How can one binder satisfy aromatic rings, polar amides and acidic side chains on the same surface? This site on a rhodanese-related sulfurtransferase from Bacillales presents all three, spread over helices and loops, and any polar group shielded from water needs a new partner. The binder is a nanobody, with three variable loops (CDR1 to CDR3) on a framework. All structures and outcomes here are computed predictions, untested by experiment.

Target sequence: MDILNWLEHWFHNNCNGDWEHCHGIRIGTLDNPGWCVEISLFETYLEDSPFRNVKIERSNDDWIHCTAEDNVFKGYGGVKNLEEILNIFRKWASG

Starting nanobody: EVQLVESGGGLVQAGGSLGLSCSASGLTDTIKQMGWYRQAPGKQREFVARITNKGRTNYADTVKGRFTISRDNAKNTVYLQMNSLKPEDTAVYYCSSFTGEGDTYWGQGTLVTVSS

The two are predicted to dock like this:
Amino acid sequence: MDILNWLEHWFHNNCNGDWEHCHGIRIGTLDNPGWCVEISLFETYLEDSPFRNVKIERSNDDWIHCTAEDNVFKGYGGVKNLEEILNIFRKWASG
Amino acid sequence: EVQLVESGGGLVQAGGSLGLSCSASGLTDTIKQMGWYRQAPGKQREFVARITNKGRTNYADTVKGRFTISRDNAKNTVYLQMNSLKPEDTAVYYCSSFTGEGDTYWGQGTLVTVSS
Repeated sequence: MDILNWLEHWFHNNCNGDWEHCHGIRIGTLDNPGWCVEISLFETYLEDSPFRNVKIERSNDDWIHCTAEDNVFKGYGGVKNLEEILNIFRKWASG
Repeated sequence: EVQLVESGGGLVQAGGSLGLSCSASGLTDTIKQMGWYRQAPGKQREFVARITNKGRTNYADTVKGRFTISRDNAKNTVYLQMNSLKPEDTAVYYCSSFTGEGDTYWGQGTLVTVSS
């Protein structure tokens, strides 16, 4: 399953008439430039699950920082790192 | 692959109670959460209740305080206790499981009819 289909299935599975309004998924851009991914873990099977923080710095345009504190997955990265951030989340959510 | 079998559906009077169960078999290690959905005639399938592999629960607003989802500690079986039933609860109830690979498996459904 490709990453976007997987994310759609994960999102749909968490929808309950309320979660998708109060929590959900946010993908936006950074001024650096880059990507910001925020995924609420509240009320999901990932709530309070341990996550090993990810910090990868390859160049000014190729970097990733991911954490999962306070029941929010936060992935930040460079302009070409969006798919990689989402795959980091998928690996954790699938394990 | 996960196979789901529901039981416990039937006819009940308004104000009554009914318990549903769902047994999972197959690759059950991959299950991250299980839940119940329902589909009334002429309506879309809607969420009812969910329980995660860690025992966390959530419910649709329409059933909060009346329905309770639970899981057997031996695992692989989930229950839906339905109290204070209303005619509006009449539907085919489907058990579901979601796996970490992104797959959702469904049971064949069990009919619950609440008469006035």

Numbering is sequential along each chain, not by an antibody scheme. Every edit is made in the binder, on the running best, which is initially the starting nanobody.

## Mutant 1

What follows from p.Arg50Tyr in CDR2 with p.Gly100Leu in CDR3?

The mutant ranks far lower than the running best. Arg50 hydrogen-bonds to the backbone of target Asn13 and Cys15, while the Gly100 backbone bonds to target Trp6 and Ser94. The mutant cannot be placed reliably, so its contacts are unknown.

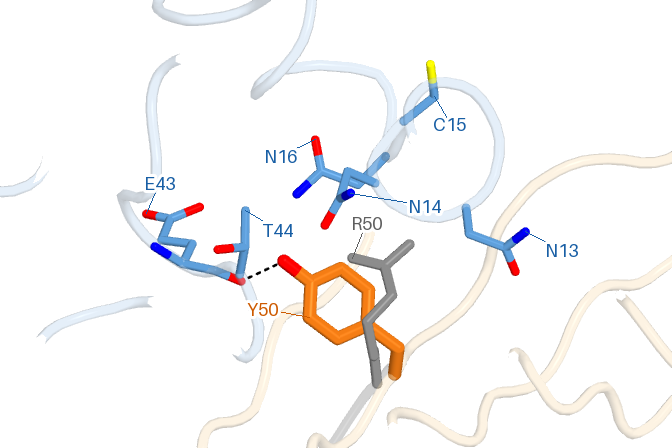
The p.Arg50Tyr edit near target Asn13 and Cys15, with the old side chain gray, the new one orange and target residues blue. Here and below, any dashes link polar atoms that lie close in one sampled model; the text counts only contacts that most of the models share.

## Mutant 2

How does p.Asn53Arg in CDR2 fare with p.Gly100Met?

Predicted binding is much worse. Asn53 only grazes target Tyr45 and has little to lose, but both new side chains need more room. Crowding is only a guess, since the modelled complex is uncertain.

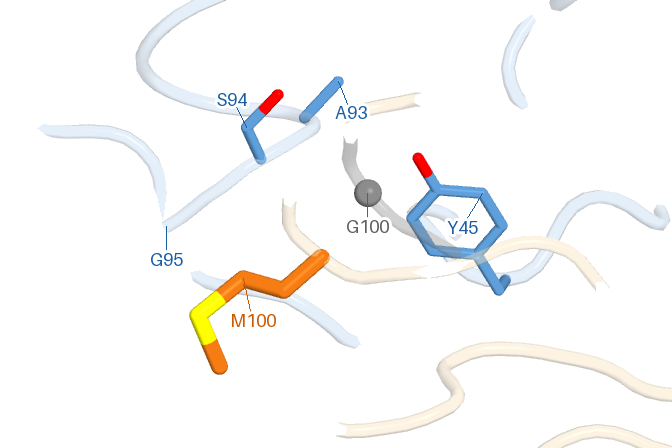
The p.Gly100Met edit near target Tyr45 and Ser94.

## Mutant 3

What does p.Phe98Leu in CDR3 do alone?

It ranks lower. Phe98 lies against target His9, Trp10, Asn13 and Tyr45, whereas leucine keeps only Asn13. Both are hydrophobic, so the ring's breadth probably matters for spanning this aromatic patch.

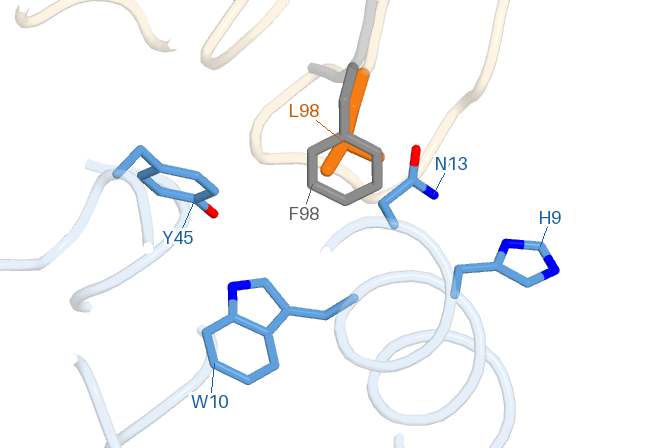
The p.Phe98Leu edit among target His9, Trp10, Asn13 and Tyr45.

## Mutant 4

Where does p.Gly102Met in CDR3 rank?

It comes out lower than the running best. Methionine keeps the backbone hydrogen bond to target His9 and adds packing against target Met1, Asn5 and Trp6, while binder Lys32 and Thr104 gain hydrogen bonds. These added contacts do not explain the decline.

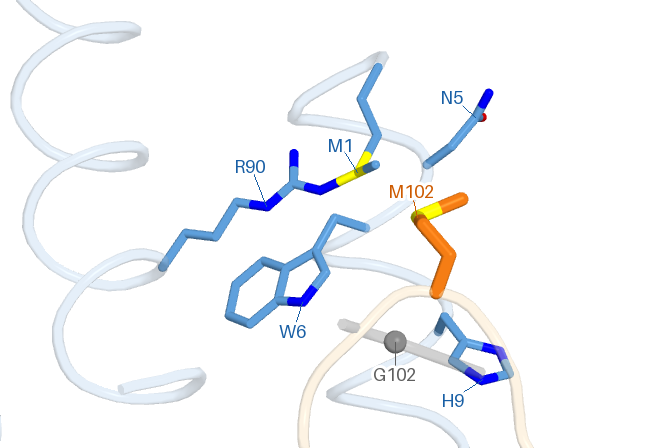
The p.Gly102Met edit near target Met1, Asn5, Trp6 and His9.

## Mutant 5

What happens with p.Arg56Tyr in CDR2 and p.Gly100Tyr?

The pair is predicted to bind far worse. Arg56 forms salt bridges with target Glu47 and Asp48, which neutral tyrosine cannot reproduce. That may contribute, but Gly100 also changes and no dependable complex emerges.

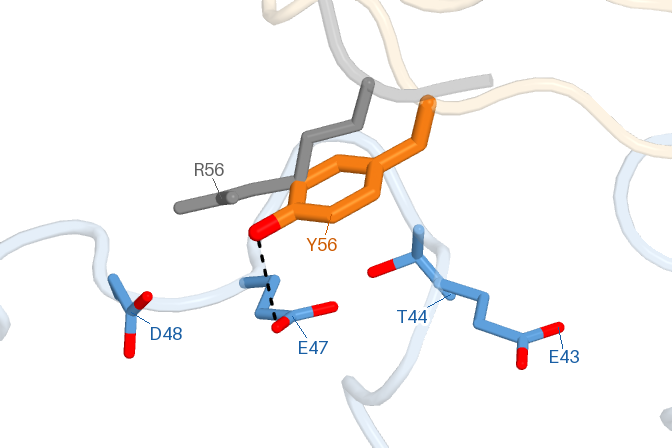
The p.Arg56Tyr edit near target Glu47 and Asp48.

## Mutant 6

How does p.Asn58Leu in CDR2 combine with p.Gly102Tyr?

Together they rank much lower. Leu58 turns a glancing contact with target Asn16 into packing, and Tyr102 rests on target Met1. Binder Arg50 trades the backbone of target Cys15 for that of Glu43. None of this clearly accounts for so large a drop.

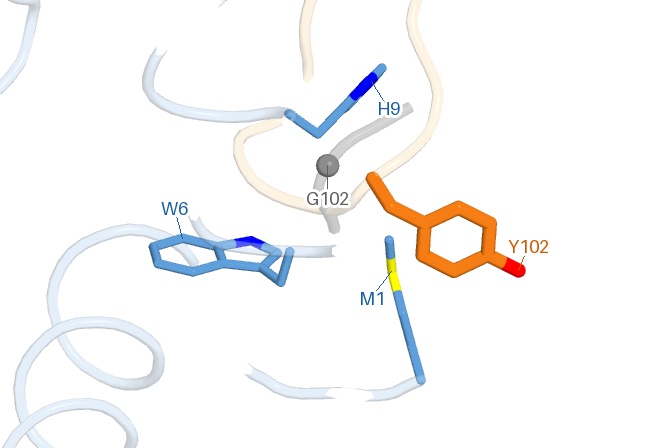
The p.Gly102Tyr edit near target Met1, Trp6 and His9.

## Mutant 7

What if CDR3 takes both p.Gly100His and p.Gly102Leu?

Much worse binding is predicted. The two glycines bond through their backbones to target Trp6, Ser94 and His9. Glycine permits bends that other residues resist, so the loop may lose its fit, though the mutant's placement is too uncertain to tell.

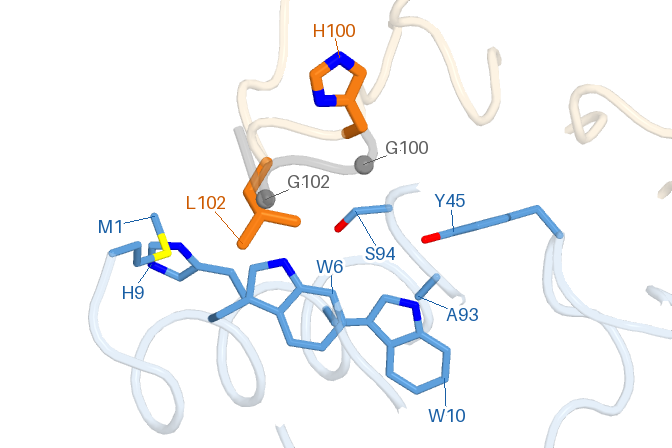
The p.Gly100His and p.Gly102Leu edits near target Trp6, His9 and Ser94.

## Mutant 8

What comes of p.Lys32Arg in CDR1 with p.Asn58Asp?

This mutant ranks far lower. Arg32 keeps lysine's contacts with target Tyr45 and Gly95 and adds a bond to the Ser94 backbone. However, Asp58 puts negative charge beside target Glu43, and binder Arg50 loses its bond to target Cys15. Repulsion is a plausible cause, although neither edit is tested alone.

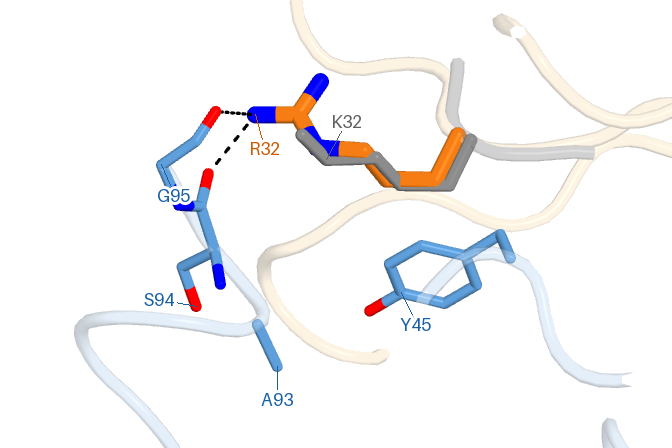
The p.Lys32Arg edit near target Tyr45, Ser94 and Gly95.

## Mutant 9

How does p.Gly100Thr fare by itself?

It is predicted to bind worse. Threonine retains the backbone bonds to target Trp6 and Ser94 and packs against Ser94, but binder Arg50 again lets go of target Cys15. Even a modest side chain may strain the loop or shift the binder, which fits the earlier Gly100 replacements.

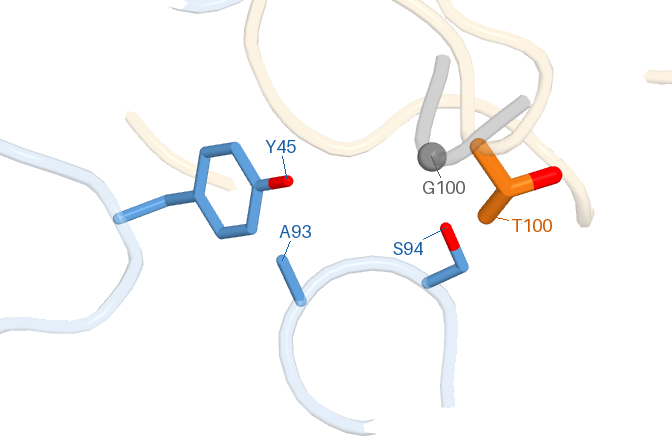
The p.Gly100Thr edit near target Tyr45, Ala93 and Ser94.

## Mutant 10

What is the effect of p.Gly102Arg alone?

The design ranks lower. The backbone bond to target His9 disappears, and arginine merely brushes target Met1. Binder Asp103 takes up contact with that histidine while binder Phe98 loses it, suggesting that CDR3 settles differently.

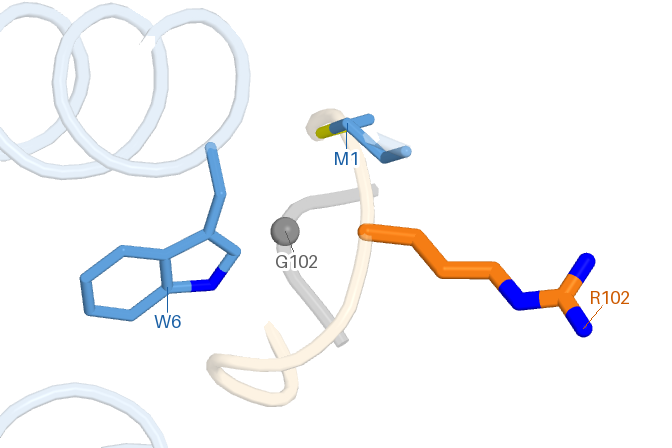
The p.Gly102Arg edit near target Met1 and Trp6.

## Mutant 11

Where does p.Thr52Arg in CDR2 with p.Phe98Leu land?

It lands far lower than the running best. Thr52 and Phe98 both lean on target Tyr45, and the mutant has no trustworthy docked position. Since p.Phe98Leu alone costs less, the long arginine probably adds to the harm.

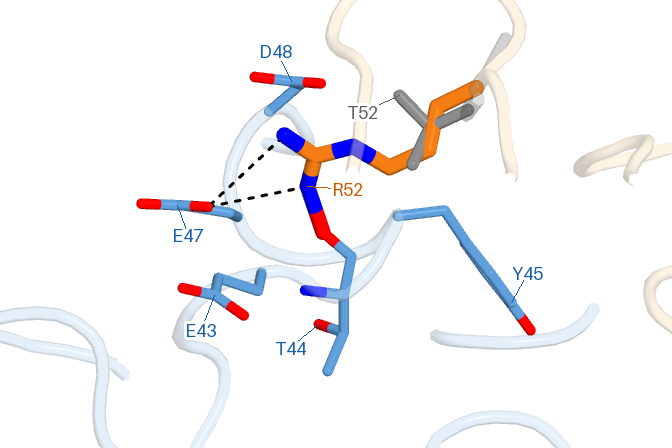
The p.Thr52Arg edit near target Tyr45 and Glu47.

## Mutant 12

What results from p.Arg56Ile with p.Gly100Arg?

Binding is predicted to be far worse. Ile56 packs against target Glu43 and Glu47 but forfeits the salt bridges. Arg100 holds target Ser94 while losing the bond to target Trp6. Either loss could matter.

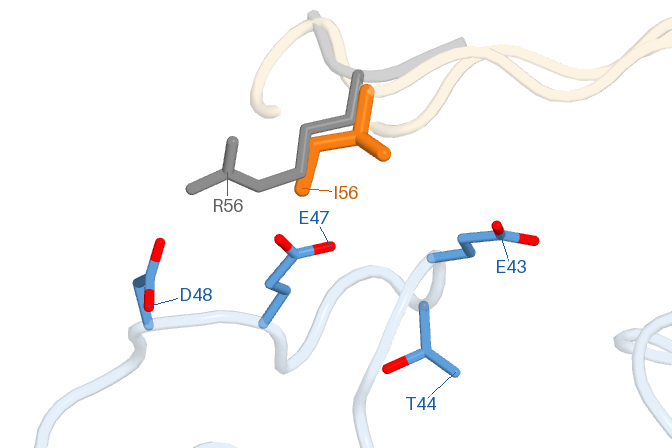
The p.Arg56Ile edit near target Glu43, Glu47 and Asp48.

## Mutant 13

How do p.Arg50His and p.Gly102Lys perform together?

They rank lower. The shorter His50 gives up arginine's bonds to the backbone of target Asn13 and Cys15. Lys102 behaves like Arg102: its backbone bond to target His9 is gone, as is the packing of binder Phe98 there. Both edits may contribute.

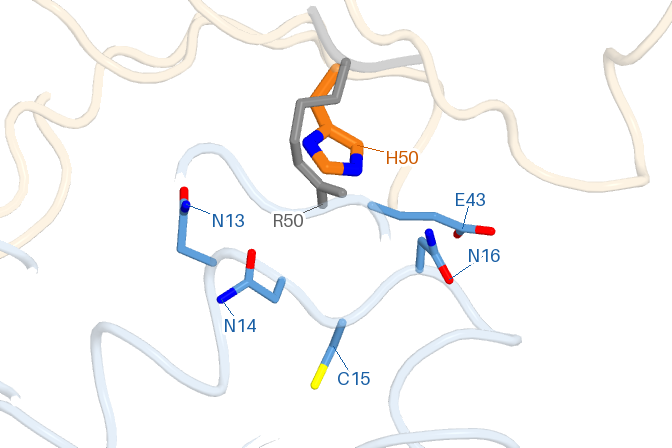
The p.Arg50His edit near target Asn13, Asn16 and Glu43.

## Mutant 14

What about p.Phe98Ile with p.Gly102Ser?

The mutant is predicted to bind worse. Ile98, like leucine, retains only target Asn13. Ser102 engages target Trp6, His9 and Asn13, and binder Glu101 gains a salt bridge to target Arg90, but these apparently cannot make up for replacing the ring and the glycine.

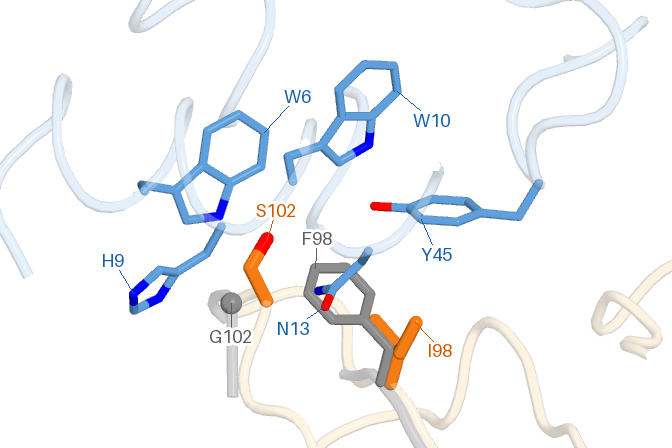
The p.Phe98Ile and p.Gly102Ser edits near target Trp6, His9 and Asn13.

## Mutant 15

How does p.Asn58Thr fare with p.Asp103Tyr in CDR3?

It ranks higher and replaces the starting nanobody as the running best. Thr58, like asparagine, only skims target Asn16 and Glu43. Tyr103 packs against target Met1, which aspartate scarcely reaches, while binder Arg50 loses contacts with target Asn14 and Cys15. An aromatic ring suits methionine's nonpolar side chain, but the credit cannot be divided between the edits.

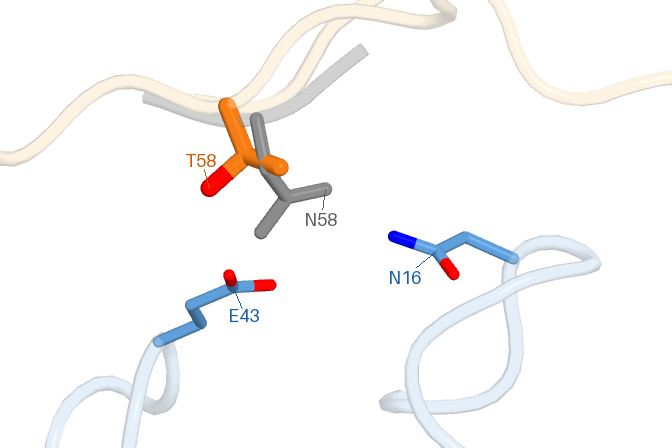
The p.Asn58Thr edit near target Asn16 and Glu43.

## Mutant 16

What do p.Arg50Phe and p.Gly100Val do to this running best?

They send it far lower. Arg50 now bonds to the backbone of target Asn13 and Glu43, and phenylalanine's ring has no donor to do so. Val100 keeps the bond to target Ser94 but not Trp6. Lost hydrogen bonds in both loops may explain the fall.

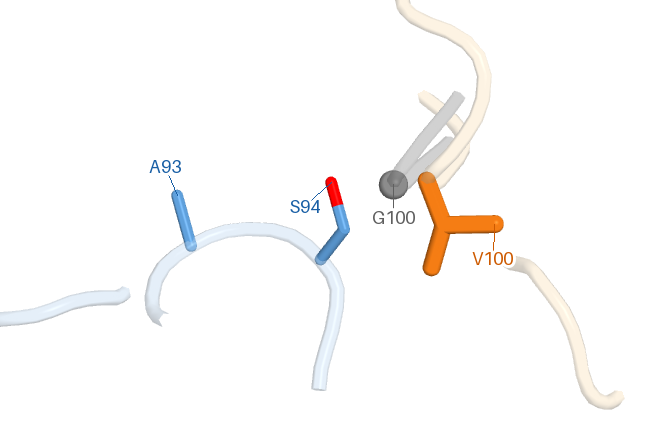
The p.Gly100Val edit near target Ala93 and Ser94.

## Mutant 17

What if CDR2 takes p.Arg50Lys and p.Lys54Ser?

Better binding is predicted, and both edits carry forward. Lys50 remains a positive donor, keeping the backbone bond to target Glu43 though not Asn13. Ser54 exchanges lysine's bond to target Ser49 for packing and a hydrogen bond with target Asp48. A small hydroxyl may suit that carboxylate, but neither edit is isolated.

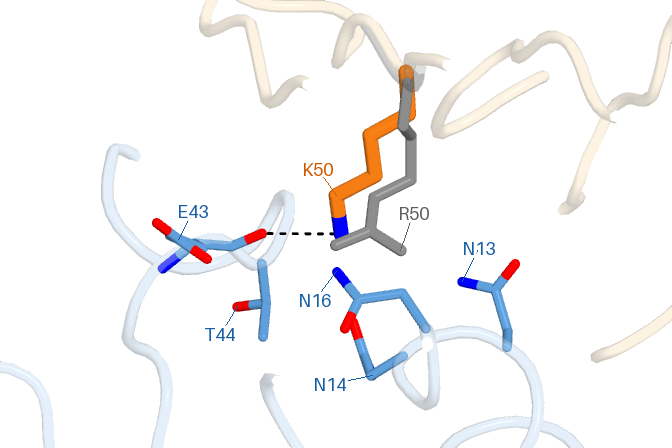
The p.Arg50Lys edit near target Asn13, Asn14 and Glu43.

## Mutant 18

Where does p.Gln33Asp in CDR1 rank?

It ranks higher and becomes the running best. Aspartate preserves glutamine's hydrogen bond to target Asn13 and adds packing against target Tyr45. Binder Lys50 switches from the backbone of target Glu43 to target Asn14. The shorter side chain may fit more closely, and its charge might help orient the lysine.

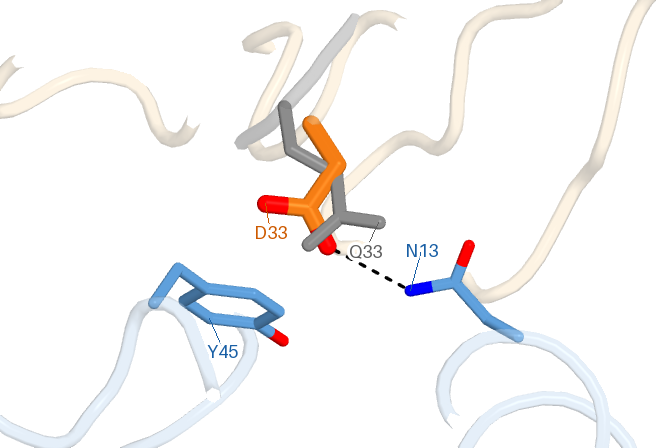
The p.Gln33Asp edit near target Asn13 and Tyr45.

## The design and the site

The overall best carries p.Gln33Asp, p.Arg50Lys, p.Lys54Ser, p.Asn58Thr and p.Asp103Tyr. It ranks far higher than the start, and its interface is modelled with confidence.

Final nanobody: EVQLVESGGGLVQAGGSLGLSCSASGLTDTIKDMGWYRQAPGKQREFVAKITNSGRTTYADTVKGRFTISRDNAKNTVYLQMNSLKPEDTAVYYCSSFTGEGYTYWGQGTLVTVSS

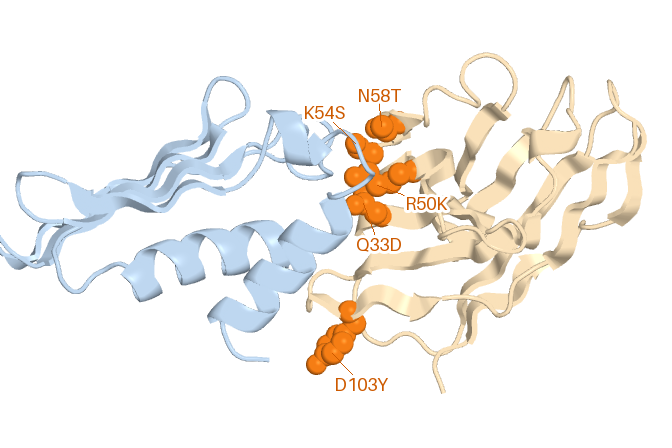
The whole final complex, with the target pale blue, the binder pale orange and side chains that differ from the start as orange spheres.

In CDR3, the predictions favor aromatic Phe98 across target His9, Trp10, Asn13 and Tyr45, with glycines at 100 and 102 bonding through their backbones. Binder Lys32, Asp33 and Thr52 gather around target Tyr45, with the short Asp33 also bonding to target Asn13, and framework Phe47 rests on target Asn16.

In CDR2, they favor a long, positive hydrogen-bond donor at 50 and arginine at 56, opposite target Glu47 and Asp48. Small, neutral polar residues suit 54 and 58, and tyrosine at 103 in CDR3 suits target Met1. These preferences are less certain because they come from paired edits.

The predictions argue against replacing either glycine, exchanging the Phe98 ring for an aliphatic chain and, more tentatively, putting bulk at 52 or an acid at 58. Extra contacts alone are a poor guide here, since several mutants gain them and still rank lower.